# Swaps in a Nanobody Against a Histidine Phosphatase Family Protein

The target is a histidine phosphatase family protein from Bacillaceae, possibly a single domain of it.

Target sequence: MDDTRYIWILRHGLTEYNEQRRYCGWSNPSLQSSWEPSSHLIKELNLPSSCLLFSSDLLRCQETASMVYPWKKPIIDQGWREIHFGTWEGKTYEDLKENPRYRQWLNDPSLVSPPGGETLSAFHFRIQEAWETAWNHGAENTVIFTHGGVIREWIKVAADQKPSLWHIPYGGGIKASFQEREGGRVCISLQVVPSTENDNG

Starting nanobody, numbered sequentially along the chain: EVQLVESGGGLVQAGGSLRLSCAASGSDLGGYYNRWYRQAPGKQRELVASIDRDGDTAYVDSVKGRFTISRDNAENTLYLQMNSLKPEDTAVYYCWDEPDGWLDLSYWGQGTQVTVSS

Here is the predicted structure of the unmutated complex.
Amino acid sequence: MDDTRYIWILRHGLTEYNEQRRYCGWSNPSLQSSWEPSSHLIKELNLPSSCLLFSSDLLRCQETASMVYPWKKPIIDQGWREIHFGTWEGKTYEDLKENPRYRQWLNDPSLVSPPGGETLSAFHFRIQEAWETAWNHGAENTVIFTHGGVIREWIKVAADQKPSLWHIPYGGGIKASFQEREGGRVCISLQVVPSTENDNG
Amino acid sequence: EVQLVESGGGLVQAGGSLRLSCAASGSDLGGYYNRWYRQAPGKQRELVASIDRDGDTAYVDSVKGRFTISRDNAENTLYLQMNSLKPEDTAVYYCWDEPDGWLDLSYWGQGTQVTVSS
Repeated sequence: MDDTRYIWILRHGLTEYNEQRRYCGWSNPSLQSSWEPSSHLIKELNLPSSCLLFSSDLLRCQETASMVYPWKKPIIDQGWREIHFGTWEGKTYEDLKENPRYRQWLNDPSLVSPPGGETLSAFHFRIQEAWETAWNHGAENTVIFTHGGVIREWIKVAADQKPSLWHIPYGGGIKASFQEREGGRVCISLQVVPSTENDNG
Repeated sequence: EVQLVESGGGLVQAGGSLRLSCAASGSDLGGYYNRWYRQAPGKQRELVASIDRDGDTAYVDSVKGRFTISRDNAENTLYLQMNSLKPEDTAVYYCWDEPDGWLDLSYWGQGTQVTVSS
């Protein structure tokens, strides 16, 4: 009856690249010095004090994890990295919008990749591997610090759902619960955290 | 420069229909999400309908079964078919484009007025 396992998968805080709307995949900027998780944000996430903790190795994730769990050392797993944008790292939409390969990628990212970057299928596969690694630790509560694109892909991998109306804020994420049943693990709930009303534009 | 230009708004009696259009230039619709929002006088702007890259749609409960979002990628145009209109649908309607899923970048149209008289 209490076979339920809880997962918090969380997006790093704001970086300068994010504020400038620059592609930030494997580029490694630190958190913006002005960004900090408010005490209100930490409370509303309702995070467990006792948990297995993972983080992407990229600085923005590790720094966010340190702010939220200063007493814990995360297991670092590169499988939780954002997609690699290759030569498009640090570029803006305006820089790239006339580039024919970029337009092809926007139209169907399954058919092309950023030059020197990651295919969508490679991205999907490594998230699947990172998820299996985290799951196989068997912890009741698991917290994962990662990236926006990773969270959206993880929802497909872990719960077979589309996040069509969900918006994941910096420092926020998804709280999920799973149970292991006769046919495998089953996602019981998914919830954006902190509770956000705000795609009102 | 990305521009979204709405048209098709106007005055209509309750029970009537309107079709809104949003012509995009400077970006291609369908890169990630396209949406319609609306803002009634004195209210906050609210989501009405969304369509993703694959053409899958979602609607707020108050418009389900009455409104249909669609996109014509060849014409680079987003549509909102509004049927069985009610006075509470009176609002400025805004087209919205998110051309990419990784930048948290979005563009807004200037809006088109829809007024539903009882």

Every structure and every binding outcome below is a model's computation; none has been measured.

## p.Gly31Leu and p.Asp100Ser

Versus the template (the best design so far, here the starting nanobody), p.Gly31Leu with p.Asp100Ser is predicted to bind about equally well, so the template stays. Gly31, in CDR1, makes only slight contact with target Leu106; Leu31 rests firmly against target Leu106 and Asn107. Asp100, in CDR3, hydrogen-bonds to target Tyr23 and sits against target Tyr23 and Leu106. Ser100 keeps the hydrogen bond but loses that packing. Binder Ser27 also gains a hydrogen bond to target Tyr93. The nonpolar contact added at 31 may offset what the smaller Ser100 gives up.

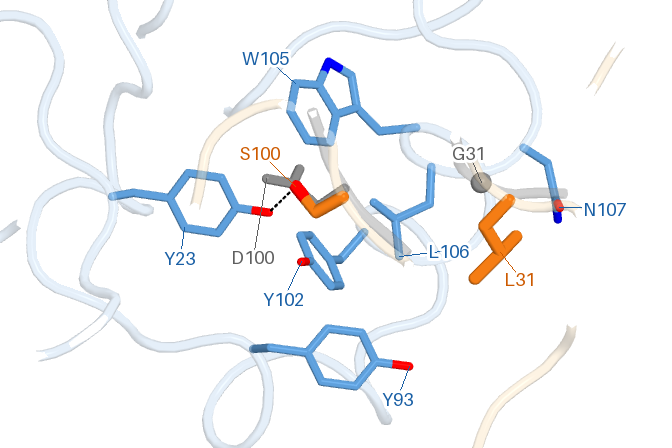
Close-up of p.Asp100Ser and p.Gly31Leu near target Tyr23, Leu106 and Asn107, with the old side chains gray, the new ones orange and the target's residues blue. Here and below, any dashes link polar atoms that lie close in one sampled model; only those that persist from model to model count as bonds in the text.

## p.Ser27Leu, p.Ser50Asn, p.Leu103Ile and p.Leu105Asp

Applied to this binder, p.Ser27Leu, p.Ser50Asn, p.Leu103Ile and p.Leu105Asp together are predicted to be strongly detrimental to binding the target. The template is kept. In CDR3, Leu105 lies against target Arg21 and Tyr93; Asp105 forms a salt bridge with Arg21 but leaves Tyr93. Leu103 touches target Arg22, Tyr23 and Tyr93, while Ile103 holds only Tyr23. In CDR1, Leu27 has little of Ser27's contact with Tyr93. Asn50, in CDR2, gains contact with target Leu165. Three positions lose hold of the aromatic Tyr93, which probably costs more than the new salt bridge returns.

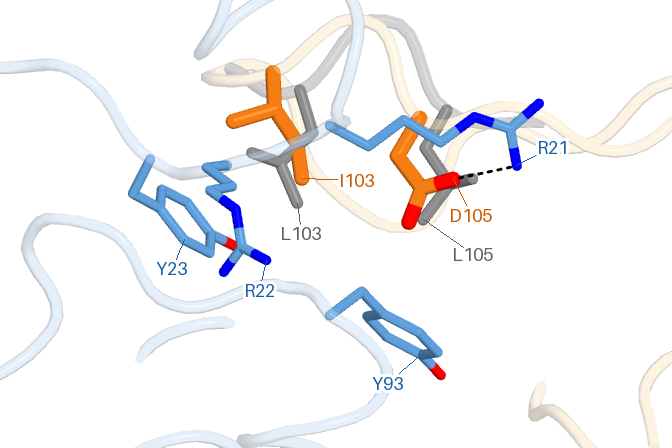
Close-up of p.Leu103Ile and p.Leu105Asp beside target Arg21, Arg22, Tyr23 and Tyr93.

## p.Ser27Arg, p.Tyr32Trp, p.Pro99Gly and p.Asp100Glu

Flag on p.Ser27Arg, p.Tyr32Trp, p.Pro99Gly and p.Asp100Glu: a possible affinity loss in the prediction, so the template is unchanged. In CDR1, Tyr32 both hydrogen-bonds to and lies against target Arg152; Trp32 keeps only the packing, plausibly because it lacks tyrosine's hydroxyl. Contact with target Tyr93 fades at Arg27 and disappears at Gly99 in CDR3. Glu100 still hydrogen-bonds to target Tyr23, but moves its other contact from Leu106 to Trp105. Elsewhere, binder Asp28 loses its salt bridge with target Arg103 and the backbone of Gly101 loses its hydrogen bond to Arg152. Binder Glu98 gains a salt bridge with Arg152, and Tyr33 reaches target Pro163.

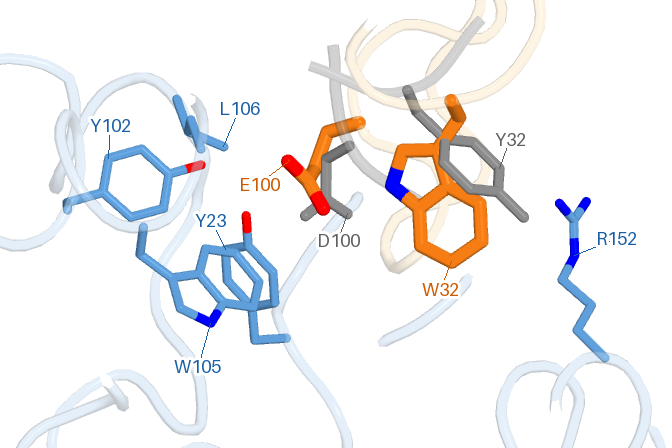
Close-up of p.Asp100Glu and p.Tyr32Trp around target Tyr23, Trp105, Leu106 and Arg152.

## p.Gly31Ala, p.Arg53Glu, p.Gly101Arg and p.Tyr107Gly

The binder with p.Gly31Ala, p.Arg53Glu, p.Gly101Arg and p.Tyr107Gly is predicted to underperform the template by a wide margin, and is set aside. The whole pose shifts. In CDR2, Arg53 rests on target Pro109, but Glu53 finds no lasting partner. Arg101, in CDR3, takes up contact with Pro109 and keeps the backbone hydrogen bond to target Arg152. Ala31 adds nothing clear. Tyr107 covers target Tyr93; Gly107 cannot, presumably because it has no side chain. Binder Pro99 and Leu103 also come away from Tyr93, and Tyr32 loses its hydrogen bond to Arg152. Gains by binder Glu98 at Arg152 and Trp102 at target Leu120 do not rescue the prediction.

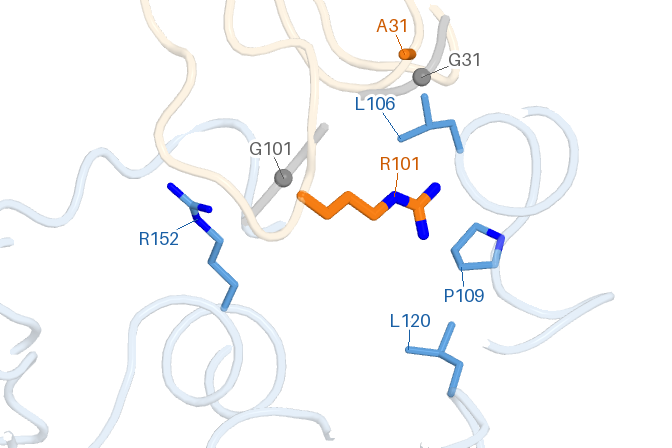
Close-up of p.Gly101Arg and p.Gly31Ala near target Leu106, Pro109, Leu120 and Arg152.

## p.Gly26Tyr, p.Ser27Ala, p.Asp28Gly and p.Asp104Pro

The p.Gly26Tyr, p.Ser27Ala, p.Asp28Gly and p.Asp104Pro variant is predicted to bind the target much worse, leaving the template in place. In the template, CDR1 residue Gly26 grazes target Tyr93 and Lys97, Ser27 touches Tyr93, and Asp28 forms a salt bridge with target Arg103. Asp104, in CDR3, pairs with target Arg11, hydrogen-bonds to target Tyr170, and makes a backbone hydrogen bond to target Arg21. The model cannot place the variant reliably, so its new contacts are unknown. Gly28 and Pro104 carry no charge, so neither could restore the lost salt bridges, a likely part of the problem.

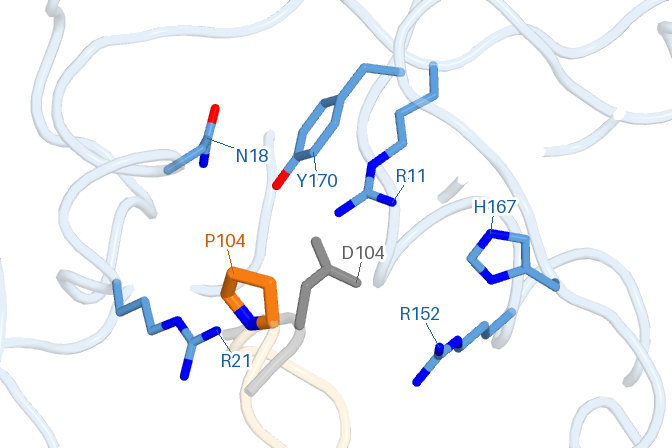
Close-up of p.Asp104Pro near target Arg11, Arg21 and Tyr170.

## p.Gly31Leu and p.Ser106Val

In silico, p.Gly31Leu with p.Ser106Val should not noticeably alter affinity for the target, and the template remains. Leu31 in CDR1 again settles against target Leu106, where Gly31 has only slight contact. Position 106, in CDR3, has no lasting target contact as either serine or valine. Binder Trp102 loses its touch on target Glu82. With so little changed at the interface, a level result is unsurprising.

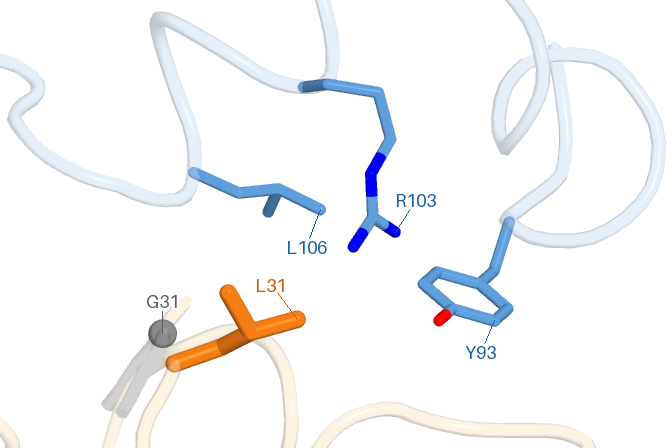
Close-up of p.Gly31Leu near target Tyr93, Arg103 and Leu106.

## p.Arg35Asp, p.Arg53Pro, p.Leu105Val and p.Tyr107Arg

Versus the template, p.Arg35Asp, p.Arg53Pro, p.Leu105Val and p.Tyr107Arg together are predicted to bind far worse; the template stands. The side chain of Arg35, in CDR1, hydrogen-bonds to the backbone of target Ser164. Arg53 in CDR2 lies on target Pro109, while CDR3 residues Leu105 and Tyr107 both cover target Tyr93, with Leu105 also touching Arg21. No dependable placement emerges for the variant, so what replaces these contacts cannot be read. Asp35 is shorter and oppositely charged, so it may be unable to stand in for Arg35.

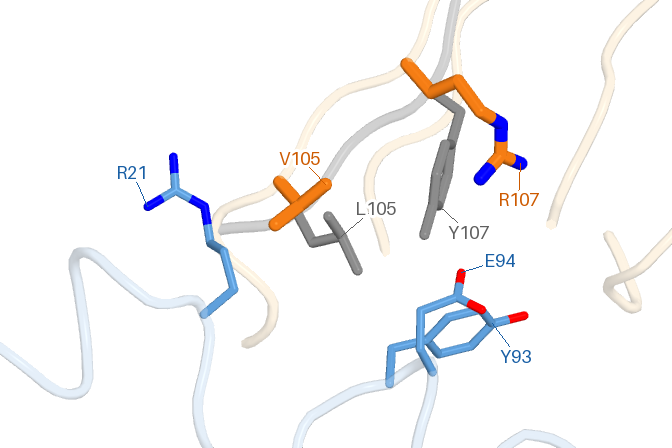
Close-up of p.Leu105Val and p.Tyr107Arg, laid onto the earlier design's pose, near target Arg21, Tyr93 and Glu94.

## p.Gly31Ala, p.Ala58Pro, p.Asp104Tyr and p.Tyr107Arg

Applied to this binder, p.Gly31Ala, p.Ala58Pro, p.Asp104Tyr and p.Tyr107Arg are jointly predicted to be highly detrimental to binding the target. They are not carried forward. At the outset Ala58, in CDR2, touches target Leu165, Tyr107 covers target Tyr93, and Asp104 holds target Arg11, Arg21 and Tyr170. The variant's pose is too uncertain to show what follows. Tyr104 is neutral, so the salt bridge with Arg11 is probably gone.

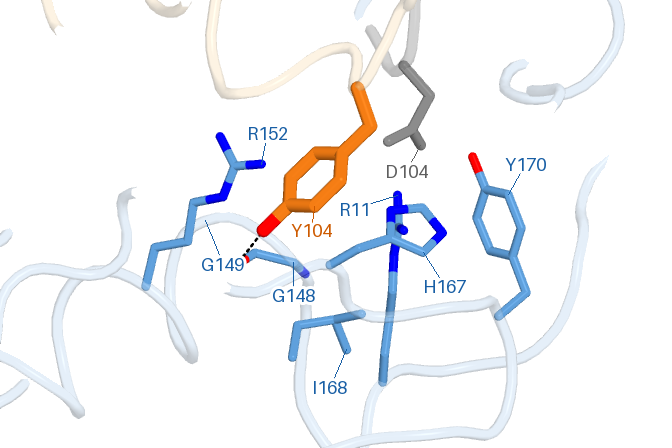
Close-up of p.Asp104Tyr near target Arg11, Arg152, His167 and Tyr170.

## p.Gly31Asp and p.Asp56Ile

Flag on p.Gly31Asp with p.Asp56Ile: a possible affinity loss, by prediction, and no change of template. Asp31, in CDR1, gains a salt bridge with target Arg103 and rests on target Leu106. In CDR2, Asp56 forms a salt bridge with target Lys162, whereas Ile56 merely brushes it. Isoleucine has no charge to offer the lysine, and that loss may outweigh the bridge gained at 31.

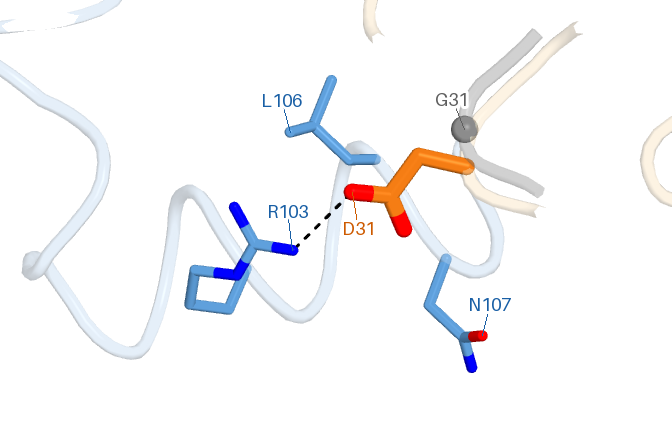
Close-up of p.Gly31Asp near target Arg103, Leu106 and Asn107.

## p.Tyr32Leu, p.Tyr33Phe, p.Asp52Met and p.Trp102Arg

The binder with p.Tyr32Leu, p.Tyr33Phe, p.Asp52Met and p.Trp102Arg is predicted to underperform the template heavily, so the template holds. Trp102, in CDR3, touches target Tyr23, Glu82, Ile83, Phe85 and Trp105. In CDR1, Tyr32 engages target Arg152 and Tyr33 meets target Ser164; in CDR2, Asp52 pairs with target Lys162. The variant has no trustworthy pose to compare. A charged, non-aromatic Arg102 seems a poor match for mostly hydrophobic neighbors.

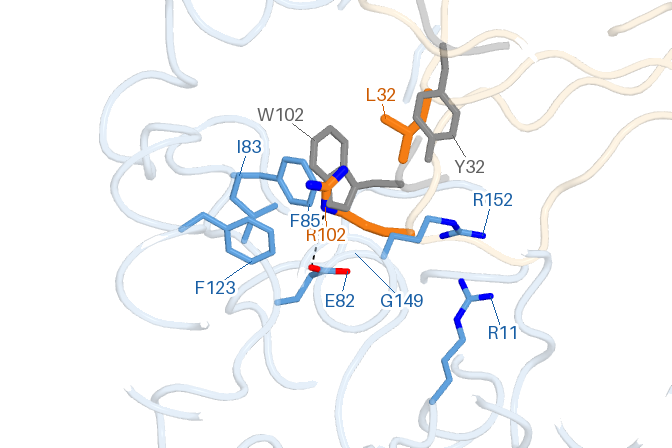
Close-up of p.Trp102Arg and p.Tyr32Leu near target Glu82, Ile83, Phe85 and Arg152.

## p.Gly31Ile, p.Tyr33Ser, p.Asp52Glu and p.Tyr107Val

The p.Gly31Ile, p.Tyr33Ser, p.Asp52Glu and p.Tyr107Val variant is predicted to bind the target far worse, and the template is retained. Ile31 gains contact with target Leu106. Ser33 has only a trace of Tyr33's contact with target Ser164, and Val107 loses target Tyr93 altogether; both are smaller than tyrosine and probably cover less. Glu52 trades the salt bridge with target Lys162 for a hydrogen bond to Ser164. Binder Arg53 and Ala58 lose their contacts with target Pro109 and Leu165. Binder Tyr32 now touches Ser164, Asp56 rests on Lys162, and Glu98 pairs with target Arg152, without tipping the balance.

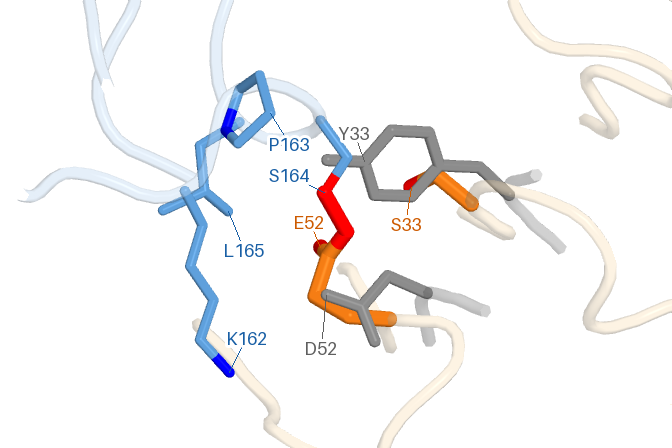
Close-up of p.Asp52Glu and p.Tyr33Ser near target Lys162, Pro163, Ser164 and Leu165.

## p.Arg53Met and p.Asp104Leu

In silico, p.Arg53Met with p.Asp104Leu should lower affinity for the target sharply, so neither swap is kept. Met53, in CDR2, has no lasting partner where Arg53 rested on target Pro109. In CDR3, Leu104 sits against target Arg11, His167 and Tyr170, but Asp104's salt bridge and hydrogen bonds are gone. Leucine keeps contact here yet brings no charge for Arg11, the likelier source of the loss.

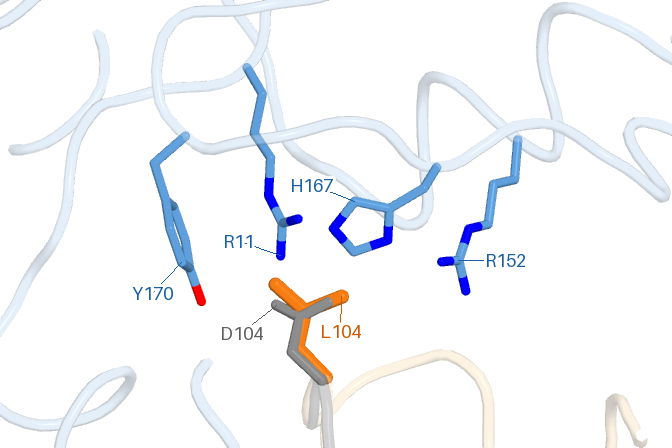
Close-up of p.Asp104Leu near target Arg11, His167 and Tyr170.

## p.Ser27Lys, p.Arg35Leu, p.Asp52His and p.Leu105Glu

Versus the template, p.Ser27Lys, p.Arg35Leu, p.Asp52His and p.Leu105Glu are together predicted to bind much worse; the template survives. The contacts at stake are Ser27 and Leu105 on target Tyr93, Leu105 on target Arg21, Asp52's salt bridge with target Lys162, and Arg35's hydrogen bond to the backbone of target Ser164. The new pose is unresolved. Leu35 has a nonpolar side chain that cannot make Arg35's hydrogen bond, which may contribute.

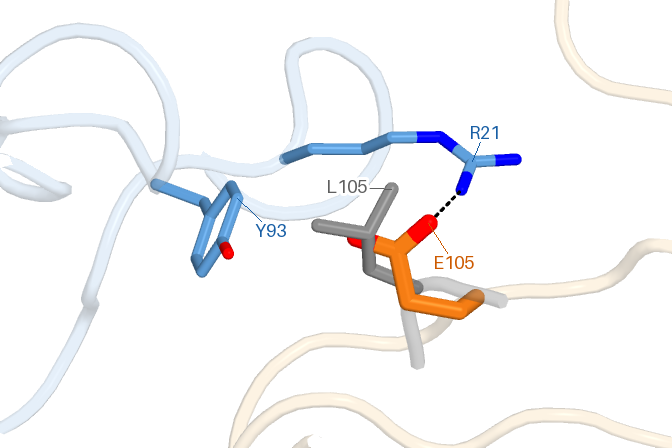
Close-up of p.Leu105Glu beside target Arg21 and Tyr93.

## p.Ser50Trp and p.Leu103Val

Applied to this binder, p.Ser50Trp with p.Leu103Val is predicted to be detrimental to binding the target, and the template carries on. Trp50, in CDR2, gains solid contact with target Leu165, but neighboring binder Ala58 loses its own. In CDR3, Val103 touches target Arg21 and Tyr23, giving up Arg22 and Tyr93. Valine is smaller than leucine, which may explain the reduced reach.

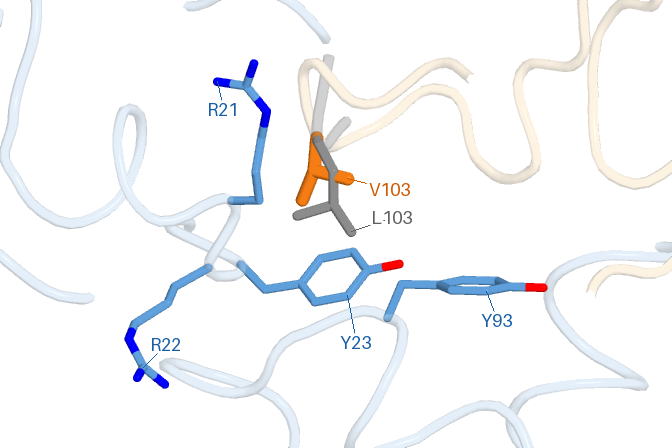
Close-up of p.Leu103Val near target Arg21, Arg22, Tyr23 and Tyr93.

## p.Ser50Val, p.Asp56Glu, p.Asp100Ile and p.Asp104Asn

Flag on p.Ser50Val, p.Asp56Glu, p.Asp100Ile and p.Asp104Asn: a possible large affinity loss, again only predicted, with the template untouched. Asp56 pairs with target Lys162, Asp100 hydrogen-bonds to target Tyr23, and Asp104 pairs with target Arg11. The model settles on no clear pose for the replacements. Asn104 is similar in size to aspartate but uncharged, so losing the Arg11 salt bridge is a plausible factor.

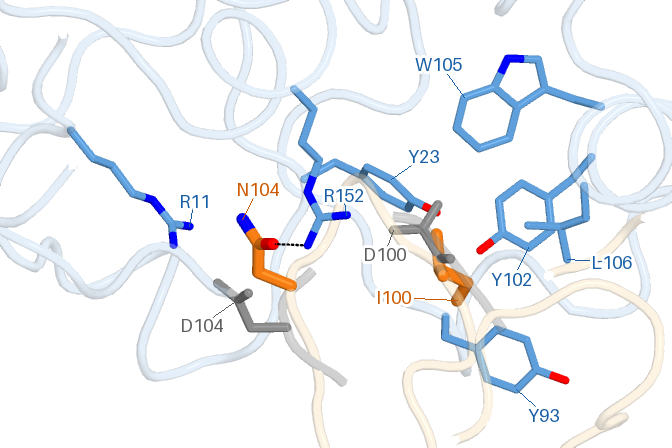
Close-up of p.Asp104Asn and p.Asp100Ile near target Arg11, Tyr23 and Leu106.

## p.Gly31Leu, p.Ala58Asp, p.Asp100Ser and p.Ser106Val

The binder with p.Gly31Leu, p.Ala58Asp, p.Asp100Ser and p.Ser106Val is predicted to outbind the template, and becomes the new template. Leu31 rests on target Leu106, Ser100 keeps the hydrogen bond to target Tyr23, and Val106 still lacks a lasting contact. Asp58, in CDR2, stays against target Leu165 and adds a hydrogen bond to target Ser164. Binder Tyr37 newly engages target Asp199, and Ser27 hydrogen-bonds to target Tyr93, while Asp54 loses its salt bridge with target Lys162. The other three swaps gave level results in earlier pairs, so polar Asp58 is the likeliest contributor, though it was never tested alone.

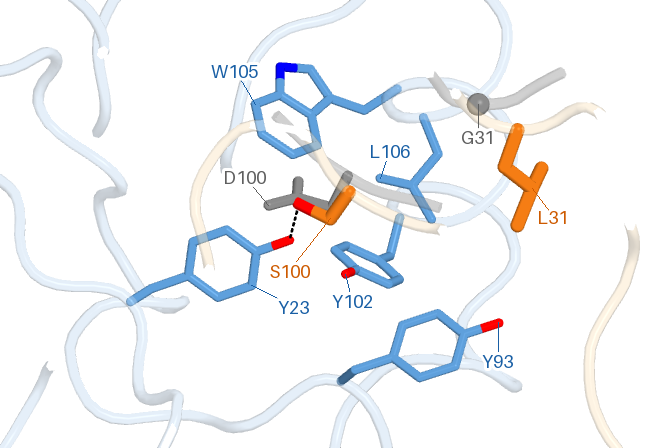
Close-up of p.Asp100Ser and p.Gly31Leu near target Tyr23, Tyr93, Trp105 and Leu106.

## p.Arg35Tyr and p.Trp96Asp

The p.Arg35Tyr and p.Trp96Asp variant is predicted to bind the target worse than the new template, which stays. There, Arg35 forms a salt bridge with target Asp199; Tyr35, having no positive charge to pair with it, only grazes target Ser164. Trp96, in CDR3, lightly touches target Gly201, and Asp96 lightly touches target Arg21. The pose shifts: binder Tyr37 moves from Asp199 to target His167, Ser50 hydrogen-bonds to the backbone of Ser164, and Ser27 loses its hydrogen bond to target Tyr93.

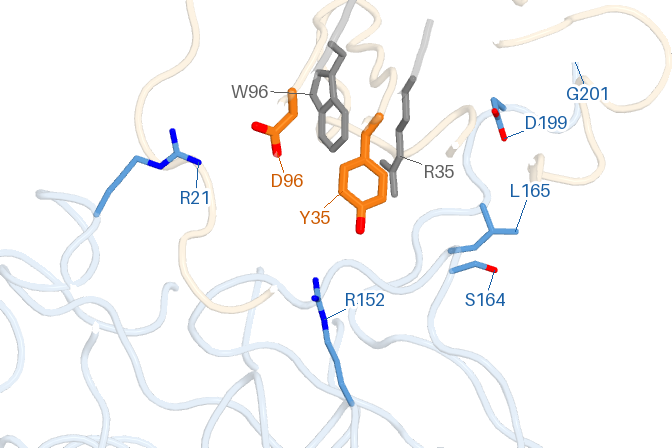
Close-up of p.Arg35Tyr and p.Trp96Asp near target Arg21, Ser164, Asp199 and Gly201.

## p.Tyr32Ser and p.Tyr33Leu

In silico, p.Tyr32Ser with p.Tyr33Leu should raise affinity for the target, and both swaps are carried forward. In this template Tyr32 has only faint contact with target Arg152, so Ser32 gives up little. Tyr33 grazes target Lys162 and Pro163, whereas Leu33 sits firmly against target Ser164. Binder Leu31 now also reaches target Arg103 and Asn107. Yet Ser27, Arg35 and Tyr37 lose polar contacts with target Tyr93 and Asp199, so the contacts alone do not fully explain the gain.

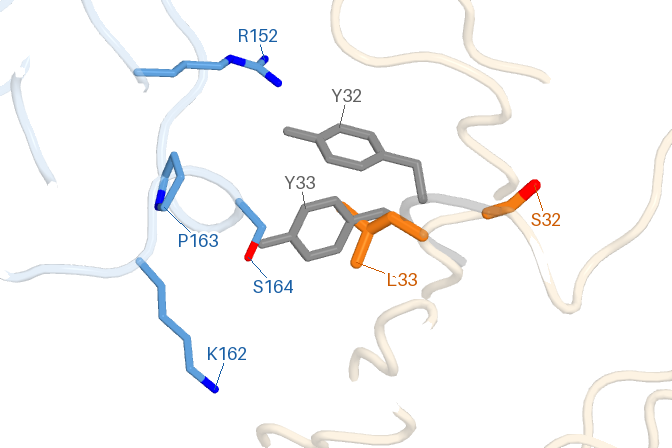
Close-up of p.Tyr33Leu and p.Tyr32Ser near target Arg152, Lys162, Pro163 and Ser164.

## The final design

Final nanobody: EVQLVESGGGLVQAGGSLRLSCAASGSDLGLSLNRWYRQAPGKQRELVASIDRDGDTDYVDSVKGRFTISRDNAENTLYLQMNSLKPEDTAVYYCWDEPSGWLDLVYWGQGTQVTVSS

This last variant is the best overall, predicted to bind far better than the starting nanobody. It carries p.Gly31Leu, p.Tyr32Ser, p.Tyr33Leu, p.Ala58Asp, p.Asp100Ser and p.Ser106Val.

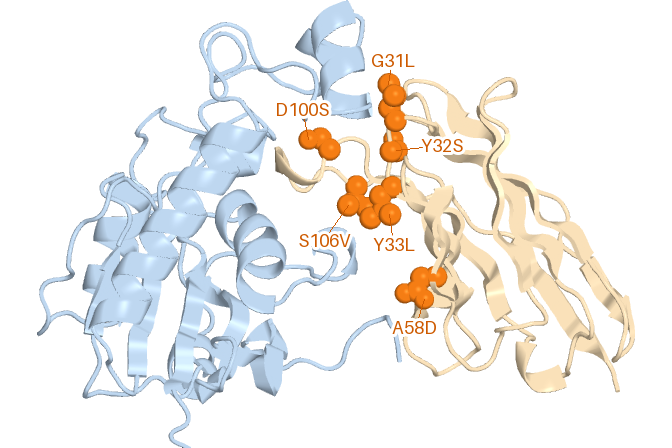
The whole final complex, with the target pale blue, the binder pale orange and the side chains that differ from the start shown as orange spheres.

## What this target wants from a binder

The predictions favor keeping an acidic Asp104 for target Arg11: proline, tyrosine, leucine and asparagine all appeared in much weaker variants, though always with other swaps. They also favor aromatic Trp102 among target Tyr23, Ile83, Phe85 and Trp105, and leucine at 103 and 105 near Tyr93. Smaller or acidic replacements there accompanied losses.

In CDR1, Leu31 suits target Leu106 and was tolerated in two level pairs before joining the improved designs. Leu33 beside target Ser164 looks favorable together with Ser32, but the pair was not separated. Arg35 is worth keeping, since aspartate, leucine and tyrosine each came with a loss. In CDR2, Asp56 supplies the negative charge for target Lys162, and Asp58 is a promising polar addition, although its final contact is not clear.

Serine at 100 is enough to keep the hydrogen bond to target Tyr23. What to avoid, with the doubt that combined swaps leave, is removing charge opposite Arg11 or Lys162, putting charge in place of Trp102, and stripping cover from Tyr93.